Student: The target is an RmlC-like cupin from Pleosporales, with this sequence: MARPIVLSARAIQNMPEESFPSTTPGGNVTWRTLLSSPSTPSTALTTGLARCAAQGGQLKCHRHSHPEIYYIVSGQGVVSIKGVERAVGKGDVVFIPGDAVHGVRNDDEGEELVWLYVFAADGFGEVVYQFCGEGAGKARL

The starting minibinder is: SDDDEKNKLYMFKQVKEKDLKEKKDEIKKRYSKDSDDDYYLLDISPYRYKKSGKIYLVYTLKKK

A model of the two together, with the target as the first chain:
Amino acid sequence: MARPIVLSARAIQNMPEESFPSTTPGGNVTWRTLLSSPSTPSTALTTGLARCAAQGGQLKCHRHSHPEIYYIVSGQGVVSIKGVERAVGKGDVVFIPGDAVHGVRNDDEGEELVWLYVFAADGFGEVVYQFCGEGAGKARL
Amino acid sequence: SDDDEKNKLYMFKQVKEKDLKEKKDEIKKRYSKDSDDDYYLLDISPYRYKKSGKIYLVYTLKKK
């Protein structure tokens, strides 16, 4: 049974940052997982805070079957979705349909780009990332 | 090369340690050369992220 949860900013700041292994072409984005089964009771939602450092921080293009929302917490950058780039900044909301190829880039000189992401999934383990080059096909999951 | 990049998918999935063998075996079966998928499994390895203690399956698929 799902329980109400409040995570304090201090608790979040004390969480370890996560990243893709160097053998995965995911870029140098980092994130903190906030709500995800099994760590939190099942909620049908998985969320975290992602960060791209200034001067080329990147989440490289990829796809997954679950749709996703970003809310831009701070900074500015570029989101690519289905090959179309859009500038984003603090306060913006981004919707990424399931299976849409997307990525994030921060070319700002000094300010990091931070966003909240939300998956329509009970936990991060349900989401299979497919990193591919431009024009690559799609494997069935 | 560009041709190699178009023919490969780089996959990343978080798993629990207790499920590691089962999920690895599922992926091997799912993407065997005998499967009806367009891709087959080239390699699969666990990755243990020391900072969080989380475990991932990292695997590469290649177009048949």

Tutor: Every structure and every effect on binding described here is computed, not measured in an experiment.

Student: What happens with glutamate in place of the binder's Lys28?

Tutor: The mutant scores about level with the starting design, which remains the incumbent, our best so far. Position 28 lies in the second helix, where neither side chain keeps a contact with the target, which probably explains why reversing the charge matters little.

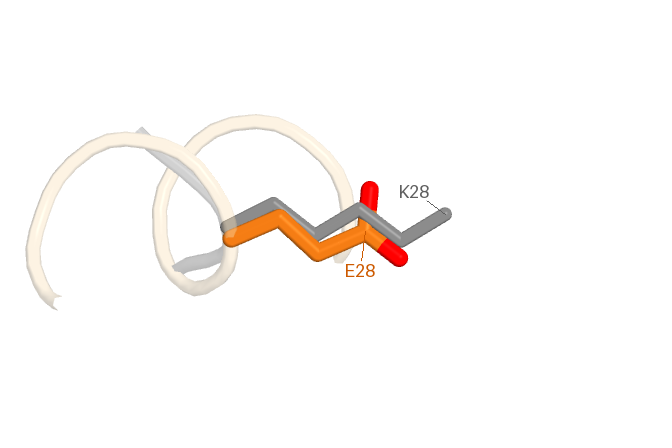
Glutamate (orange) in place of binder Lys28 (gray), with no target residue, blue in other close-ups, near enough to draw. The close-ups each come from a single predicted structure, whose polar contacts are dashed; the text follows the consensus of the predictions, so the two can differ.

Student: And methionine in place of Glu5, with tyrosine in place of Gln14?

Tutor: That pair is predicted to be harmful. Position 5, in the first helix, only grazes the target either way. On the first strand, Gln14 rests against target Phe124, and tyrosine reaches Gly125 as well. Meanwhile, binder Asp37 and Tyr39 lose hydrogen bonds to the target's backbone. Neither mutation can be blamed alone.

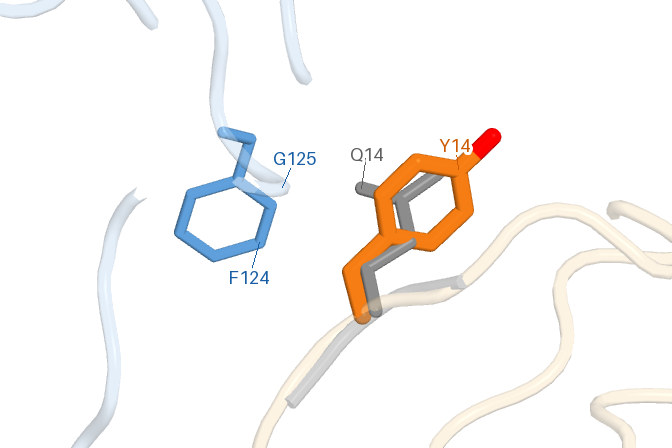
Tyrosine in place of binder Gln14, beside target Phe124 and Gly125.

Student: What about lysine in place of Glu5, by itself?

Tutor: It is predicted to be harmless, with no gain to carry forward. Glutamate brushes target Gly133, and lysine brushes Gly133 and Glu134. Despite the opposite charges, no salt bridge forms.

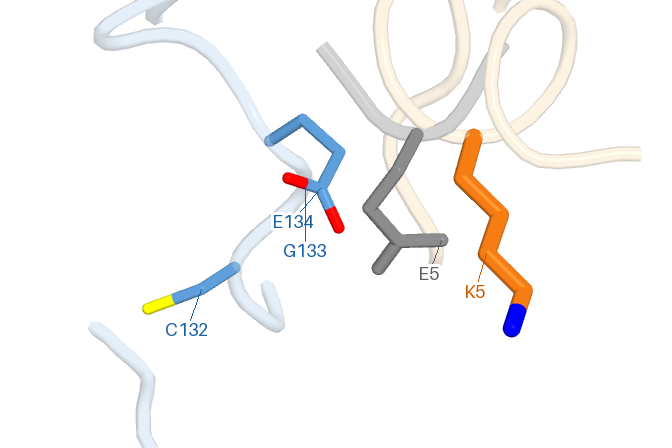
Lysine in place of binder Glu5, near target Cys132, Gly133 and Glu134.

Student: How about leucine in place of Lys8 and arginine in place of Lys51?

Tutor: This mutant scores below the incumbent. On the first strand, position 8 trades a glancing contact with target Ala136 for one with Gly133. Loop residue Lys51 skims target Pro16 and Glu17, while arginine makes no lasting contact. Such faint changes don't clearly explain the drop.

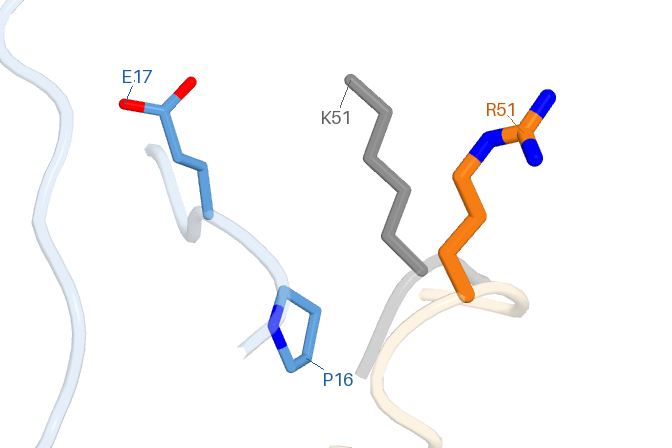
Arginine in place of binder Lys51, with target Pro16 and Glu17.

Student: What does alanine in place of Arg30 do?

Tutor: The mutant scores about the same, so the incumbent stays. Arg30, in the second helix, lies against target Arg140 and hydrogen-bonds to its backbone, bringing like charges together. Alanine keeps a backbone hydrogen bond and touches target Leu141. Relief of repulsion may offset the lost packing on Arg140.

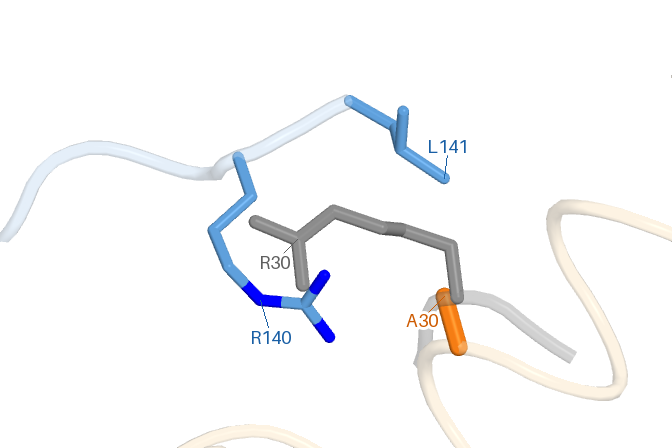
Alanine in place of binder Arg30, beside target Arg140 and Leu141.

Student: And leucine in place of Tyr49?

Tutor: The mutation is predicted to be harmless, though it isn't kept. From the second strand, Tyr49 hydrogen-bonds to target Ser19 and the backbone of Glu17, and leans on Glu18. Leucine keeps only the Glu18 contact. Those bonds may be dispensable, or offset by new packing, such as binder Phe12 against target Trp31.

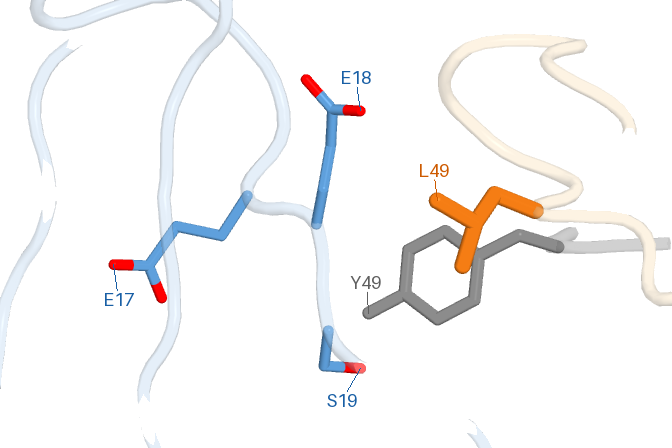
Leucine in place of binder Tyr49, near target Glu17, Glu18 and Ser19.

Student: How does asparagine in place of Met11 fare?

Tutor: It scores below the incumbent. Met11, on the first strand, lies against target Gln130. Asparagine keeps that contact, adds a hydrogen bond and also meets target Val128. Perhaps the bond doesn't repay stripping water from an amide, and asparagine is also less suited to a strand than methionine.

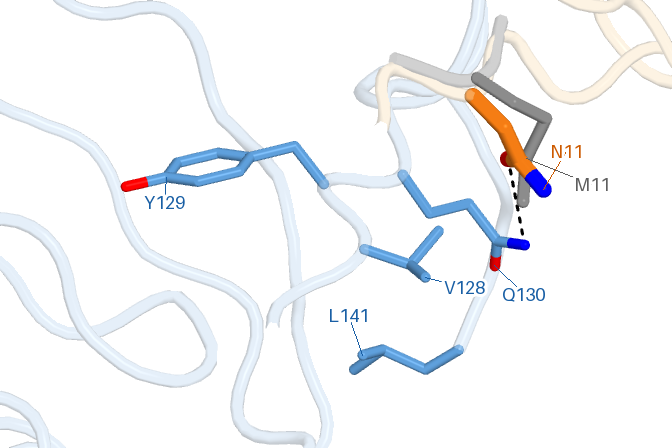
Asparagine in place of binder Met11, with target Val128, Tyr129, Gln130 and Leu141.

Student: What about aspartate in place of Glu5 and phenylalanine in place of Lys6?

Tutor: Together they are predicted to be harmful. The original helix residues hardly reach the target. Aspartate forms a salt bridge with target Arg140, and phenylalanine settles against target Arg63, Val101 and Gln130 through Cys132. But the binder shifts, and its Leu9 and Arg30 lose contacts, so the new interactions may come at the expense of the overall fit.

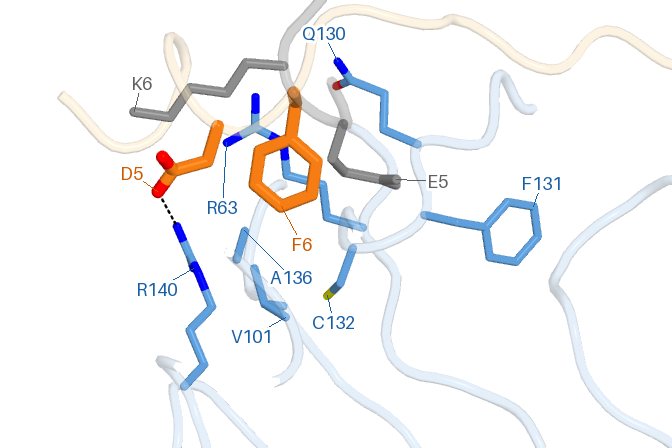
Phenylalanine in place of binder Lys6 and aspartate in place of Glu5, with the old binder overlaid on the new pose, near target Arg63, Val101, Phe131 and Arg140.

Student: And glutamine in place of Tyr39, with aspartate in place of Lys51?

Tutor: The incumbent scores above this mutant. Tyr39, on the second strand, covers target Gly137, Lys138 and Ala139 and hydrogen-bonds to the Gly137 backbone. Glutamine holds none of this, while position 51 remains marginal. Losing the broad ring is a plausible cause, though the pair doesn't isolate it.

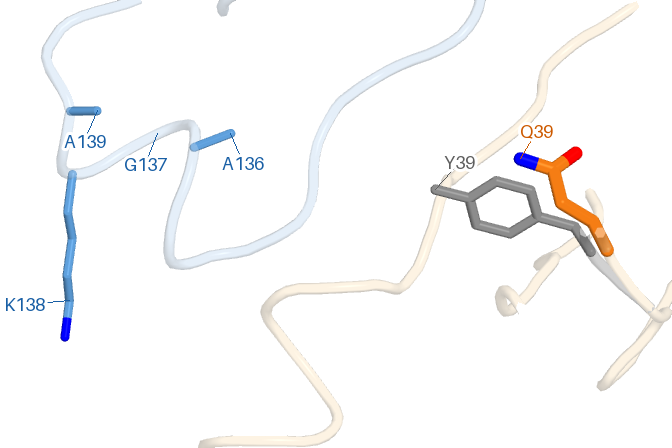
Glutamine in place of binder Tyr39, with target Ala136 through Ala139.

Student: What comes of lysine in place of Gln14 and phenylalanine in place of Tyr31?

Tutor: The mutant scores far below the incumbent. Lysine still meets target Phe124, but puts a charge beside that nonpolar ring. In the second helix, Tyr31 presses on target Arg140 and hydrogen-bonds to its backbone, whereas phenylalanine, lacking the hydroxyl, only grazes it. Either change could be costly.

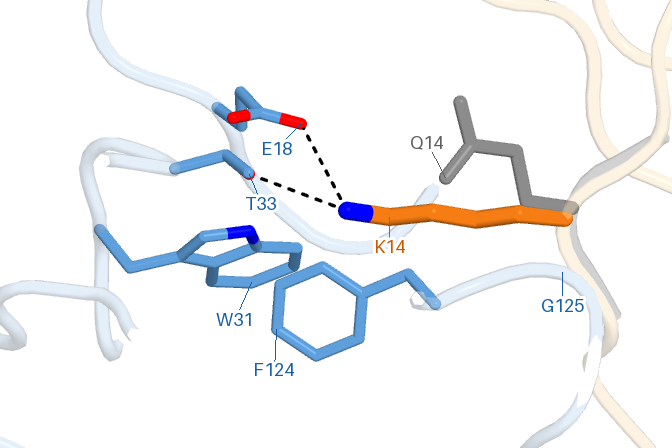
Lysine in place of binder Gln14, with target Glu18, Trp31, Thr33, Phe124 and Gly125.

Student: What about asparagine in place of Tyr49?

Tutor: This is predicted to be helpful, and the mutant becomes the incumbent. Like leucine, asparagine gives up tyrosine's hydrogen bonds and stays against target Glu18. Here, though, binder Ser52 gains packing and a hydrogen bond with that glutamate. A small polar residue may let the neighboring loop settle in a way leucine doesn't.

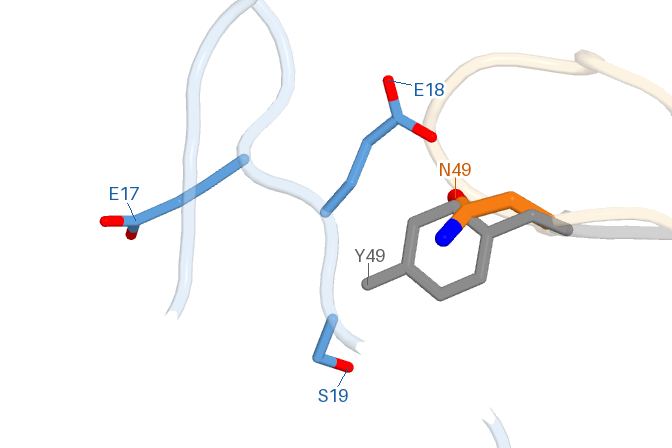
Asparagine in place of binder Tyr49, near target Glu17, Glu18 and Ser19.

Student: On that background, how do asparagine in place of Lys51 and histidine in place of Lys54 do?

Tutor: The pair scores above the incumbent, and both are carried forward. Asn51 turns a glancing contact into a hydrogen bond with the backbone of target Glu17. On the third strand, Lys54 has a salt bridge to target Glu18 and a hydrogen bond to Thr33; histidine exchanges these for a hydrogen bond to Glu18 and still lies against it. Binder Phe12 also gains contact with target Trp31. Compact polar groups seem to suit this patch, though the credit can't be divided.

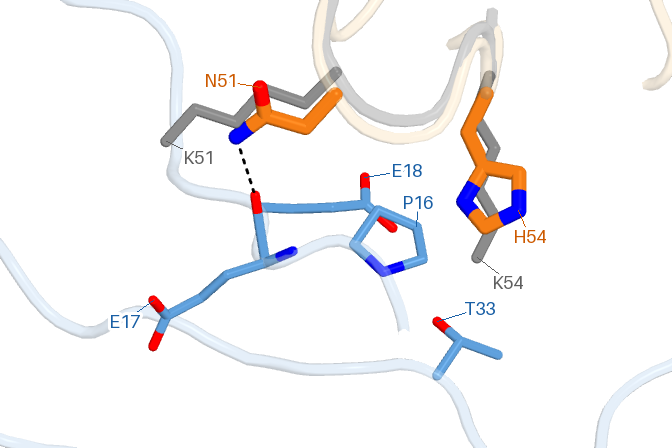
Histidine in place of binder Lys54 and asparagine in place of Lys51, with target Pro16, Glu17, Glu18 and Thr33.

Student: And asparagine in place of Asp19, with glutamate in place of Asp25?

Tutor: They are predicted to be harmless, and the incumbent is unchanged. Both are conservative changes in the second helix, without steady target contact before or after.

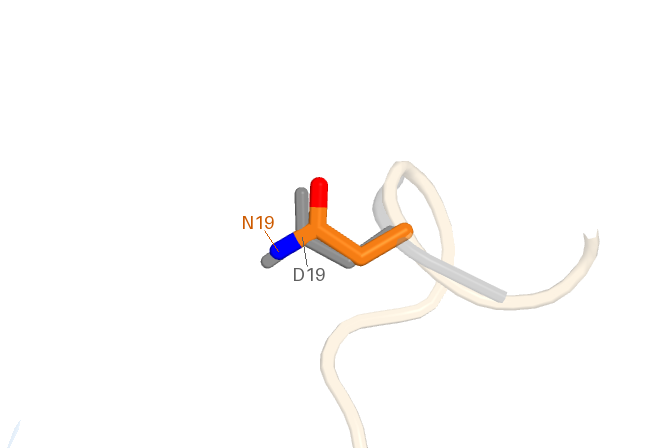
Asparagine in place of binder Asp19, with no target residue close enough to show.

Student: How about serine in place of Asp37 and methionine in place of Tyr47?

Tutor: The mutant scores roughly even with the incumbent and isn't adopted. Loop position 37 loses only a faint touch on target Arg140. On the second strand, methionine gives up tyrosine's contact with target Pro21 and its hydrogen bond to the Ser19 backbone. New packing by binder Tyr10 and Phe12 may compensate.

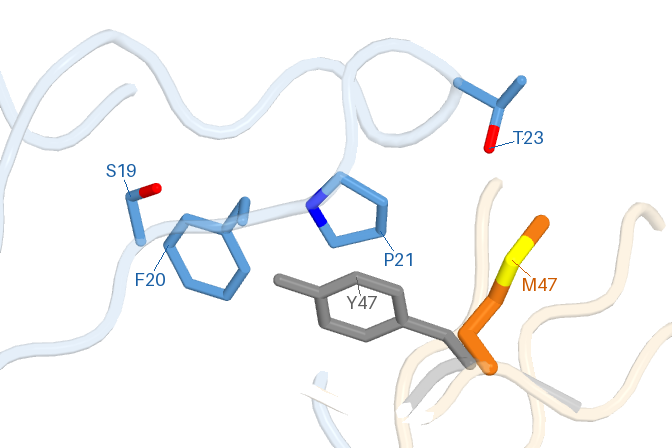
Methionine in place of binder Tyr47, near target Ser19, Phe20, Pro21 and Thr23.

Student: What happens with leucine in place of Tyr10 and tryptophan in place of Tyr56?

Tutor: That combination is predicted to be very harmful. Leucine keeps the first strand's backbone pairing with target Phe131 but no longer packs against it. On the third strand, tryptophan drops Tyr56's hydrogen bond to target Glu18 and meets Phe20, Pro21, Trp31 and Phe124 instead. The binder shifts, perhaps to accommodate the larger ring.

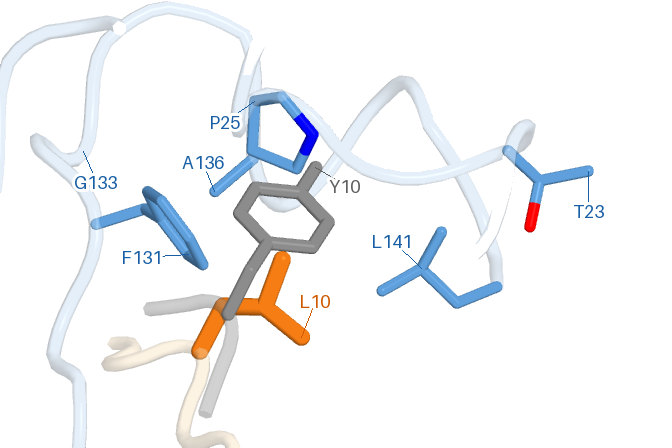
Leucine in place of binder Tyr10, with target residues including Pro25, Phe131 and Gly133.

Student: And tryptophan in place of Tyr56, this time with glutamine in place of Asp36?

Tutor: It too scores far below the incumbent. Loop position 36 loses just a slight contact with target Arg140. Tryptophan touches target Phe124 and again lacks the Glu18 bond, while binder Phe12 again leaves target Trp31. As the shared mutation, tryptophan is the likely culprit, although it never appears alone.

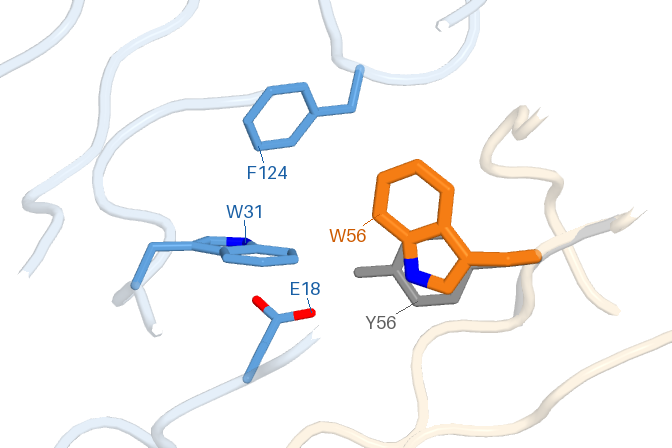
Tryptophan in place of binder Tyr56, with target Glu18, Trp31 and Phe124.

Student: What about tyrosine in place of Phe12 and phenylalanine in place of Gln14?

Tutor: These are predicted to be strongly harmful together. Tyrosine retains the backbone pairing with target Tyr129 and the contacts with Phe20 and Pro21, but loses Trp31. Phenylalanine at 14 adds target Gly125 to the existing Phe124 contact. A hydroxyl may suit the nonpolar patch poorly, or a ring at 14 may be too bulky.

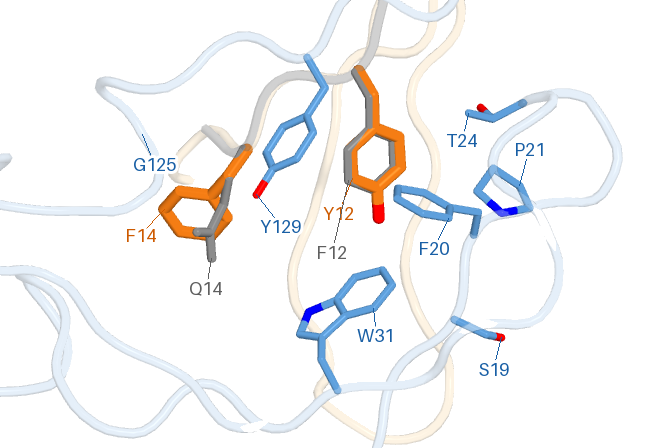
Tyrosine in place of binder Phe12 and phenylalanine in place of Gln14, near target Phe20, Pro21, Trp31, Gly125 and Tyr129.

Student: How do tyrosine in place of Arg30 and phenylalanine in place of Tyr39 fare?

Tutor: This mutant scores above the incumbent and replaces it. Tyr30 lies against target Arg140 and Leu141, giving up arginine's hydrogen bond but removing the like-charge pairing. Phe39 loses the hydrogen bond to target Gly137, yet still covers Gly137 and Ala139 and adds Ala136. Since alanine at 30 also removes the charge without a gain, better packing seems the likelier reason, from either ring or both.

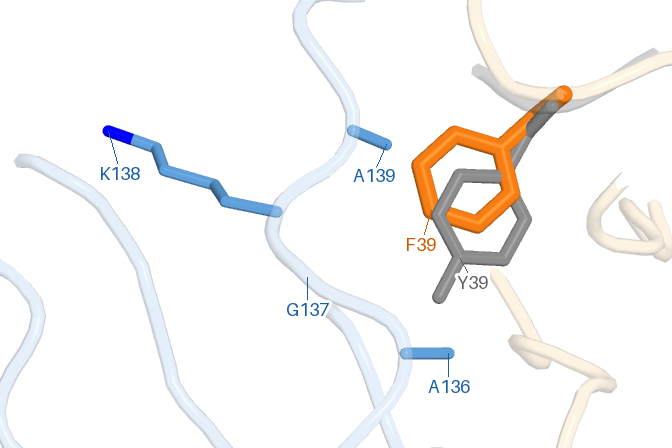
Phenylalanine in place of binder Tyr39, with target Ala136 through Ala139.

Student: And phenylalanine in place of Tyr10, with aspartate in place of Phe12?

Tutor: The pair scores far below the incumbent. Aspartate loses the ring's contacts with target Phe20, Pro21 and Trp31, a poor setting for a charge, and position 10 moves from target Pro25 and Cys132 to Val128 and Gln130. Both positions lose their backbone pairing, and binder Leu9 now pairs with target Phe131, suggesting that the strand slips out of register.

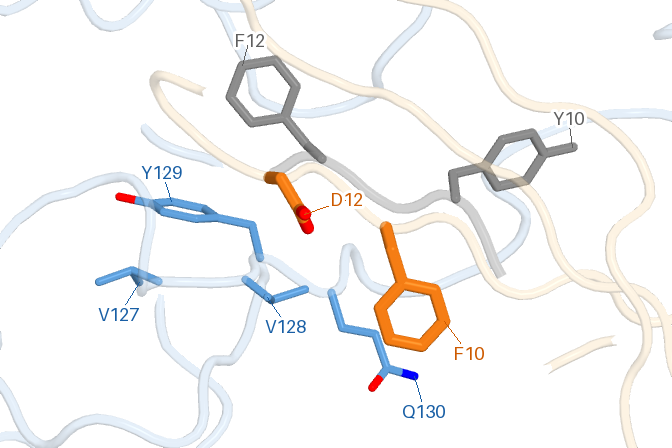
Aspartate in place of binder Phe12 and phenylalanine in place of Tyr10, with the old binder overlaid on the new pose, beside target Val127 through Gln130.

Student: Which design is best overall?

Tutor: The one carrying Tyr30, Phe39, Asn49, Asn51 and His54. It scores far above the start, and its interface is predicted with confidence. Its sequence is: SDDDEKNKLYMFKQVKEKDLKEKKDEIKKYYSKDSDDDFYLLDISPYRNKNSGHIYLVYTLKKK

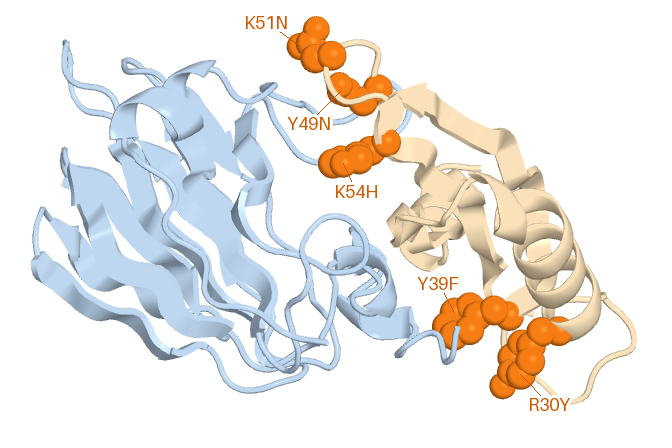
The whole final complex, with the target pale blue, the binder pale orange and the side chains that differ from the start as orange spheres.

Student: So what does this target want from a binder?

Tutor: The predictions favor a first strand whose Lys8, Tyr10 and Phe12 pair backbone to backbone with target Gly133, Phe131 and Tyr129. Its preferred side chains include methionine at 11 and a nonpolar ring at 12, against target Phe20, Pro21 and Trp31.

Around target Glu17 and Glu18, they favor compact polar residues, the binder's Asn49, Asn51, Ser52 and His54, with Tyr56 keeping its hydrogen bond. Along the target's tail, Ala136 to Leu141, they favor aromatic rings at binder positions 30, 31 and 39, probably with the hydroxyl retained at 31.

They disfavor asparagine at 11 and, on evidence from paired mutations only, tryptophan at 56, tyrosine or aspartate at 12, a ring or lysine at 14, and glutamine at 39. Extra contacts alone don't ensure better predicted binding, especially when the binder shifts to make them.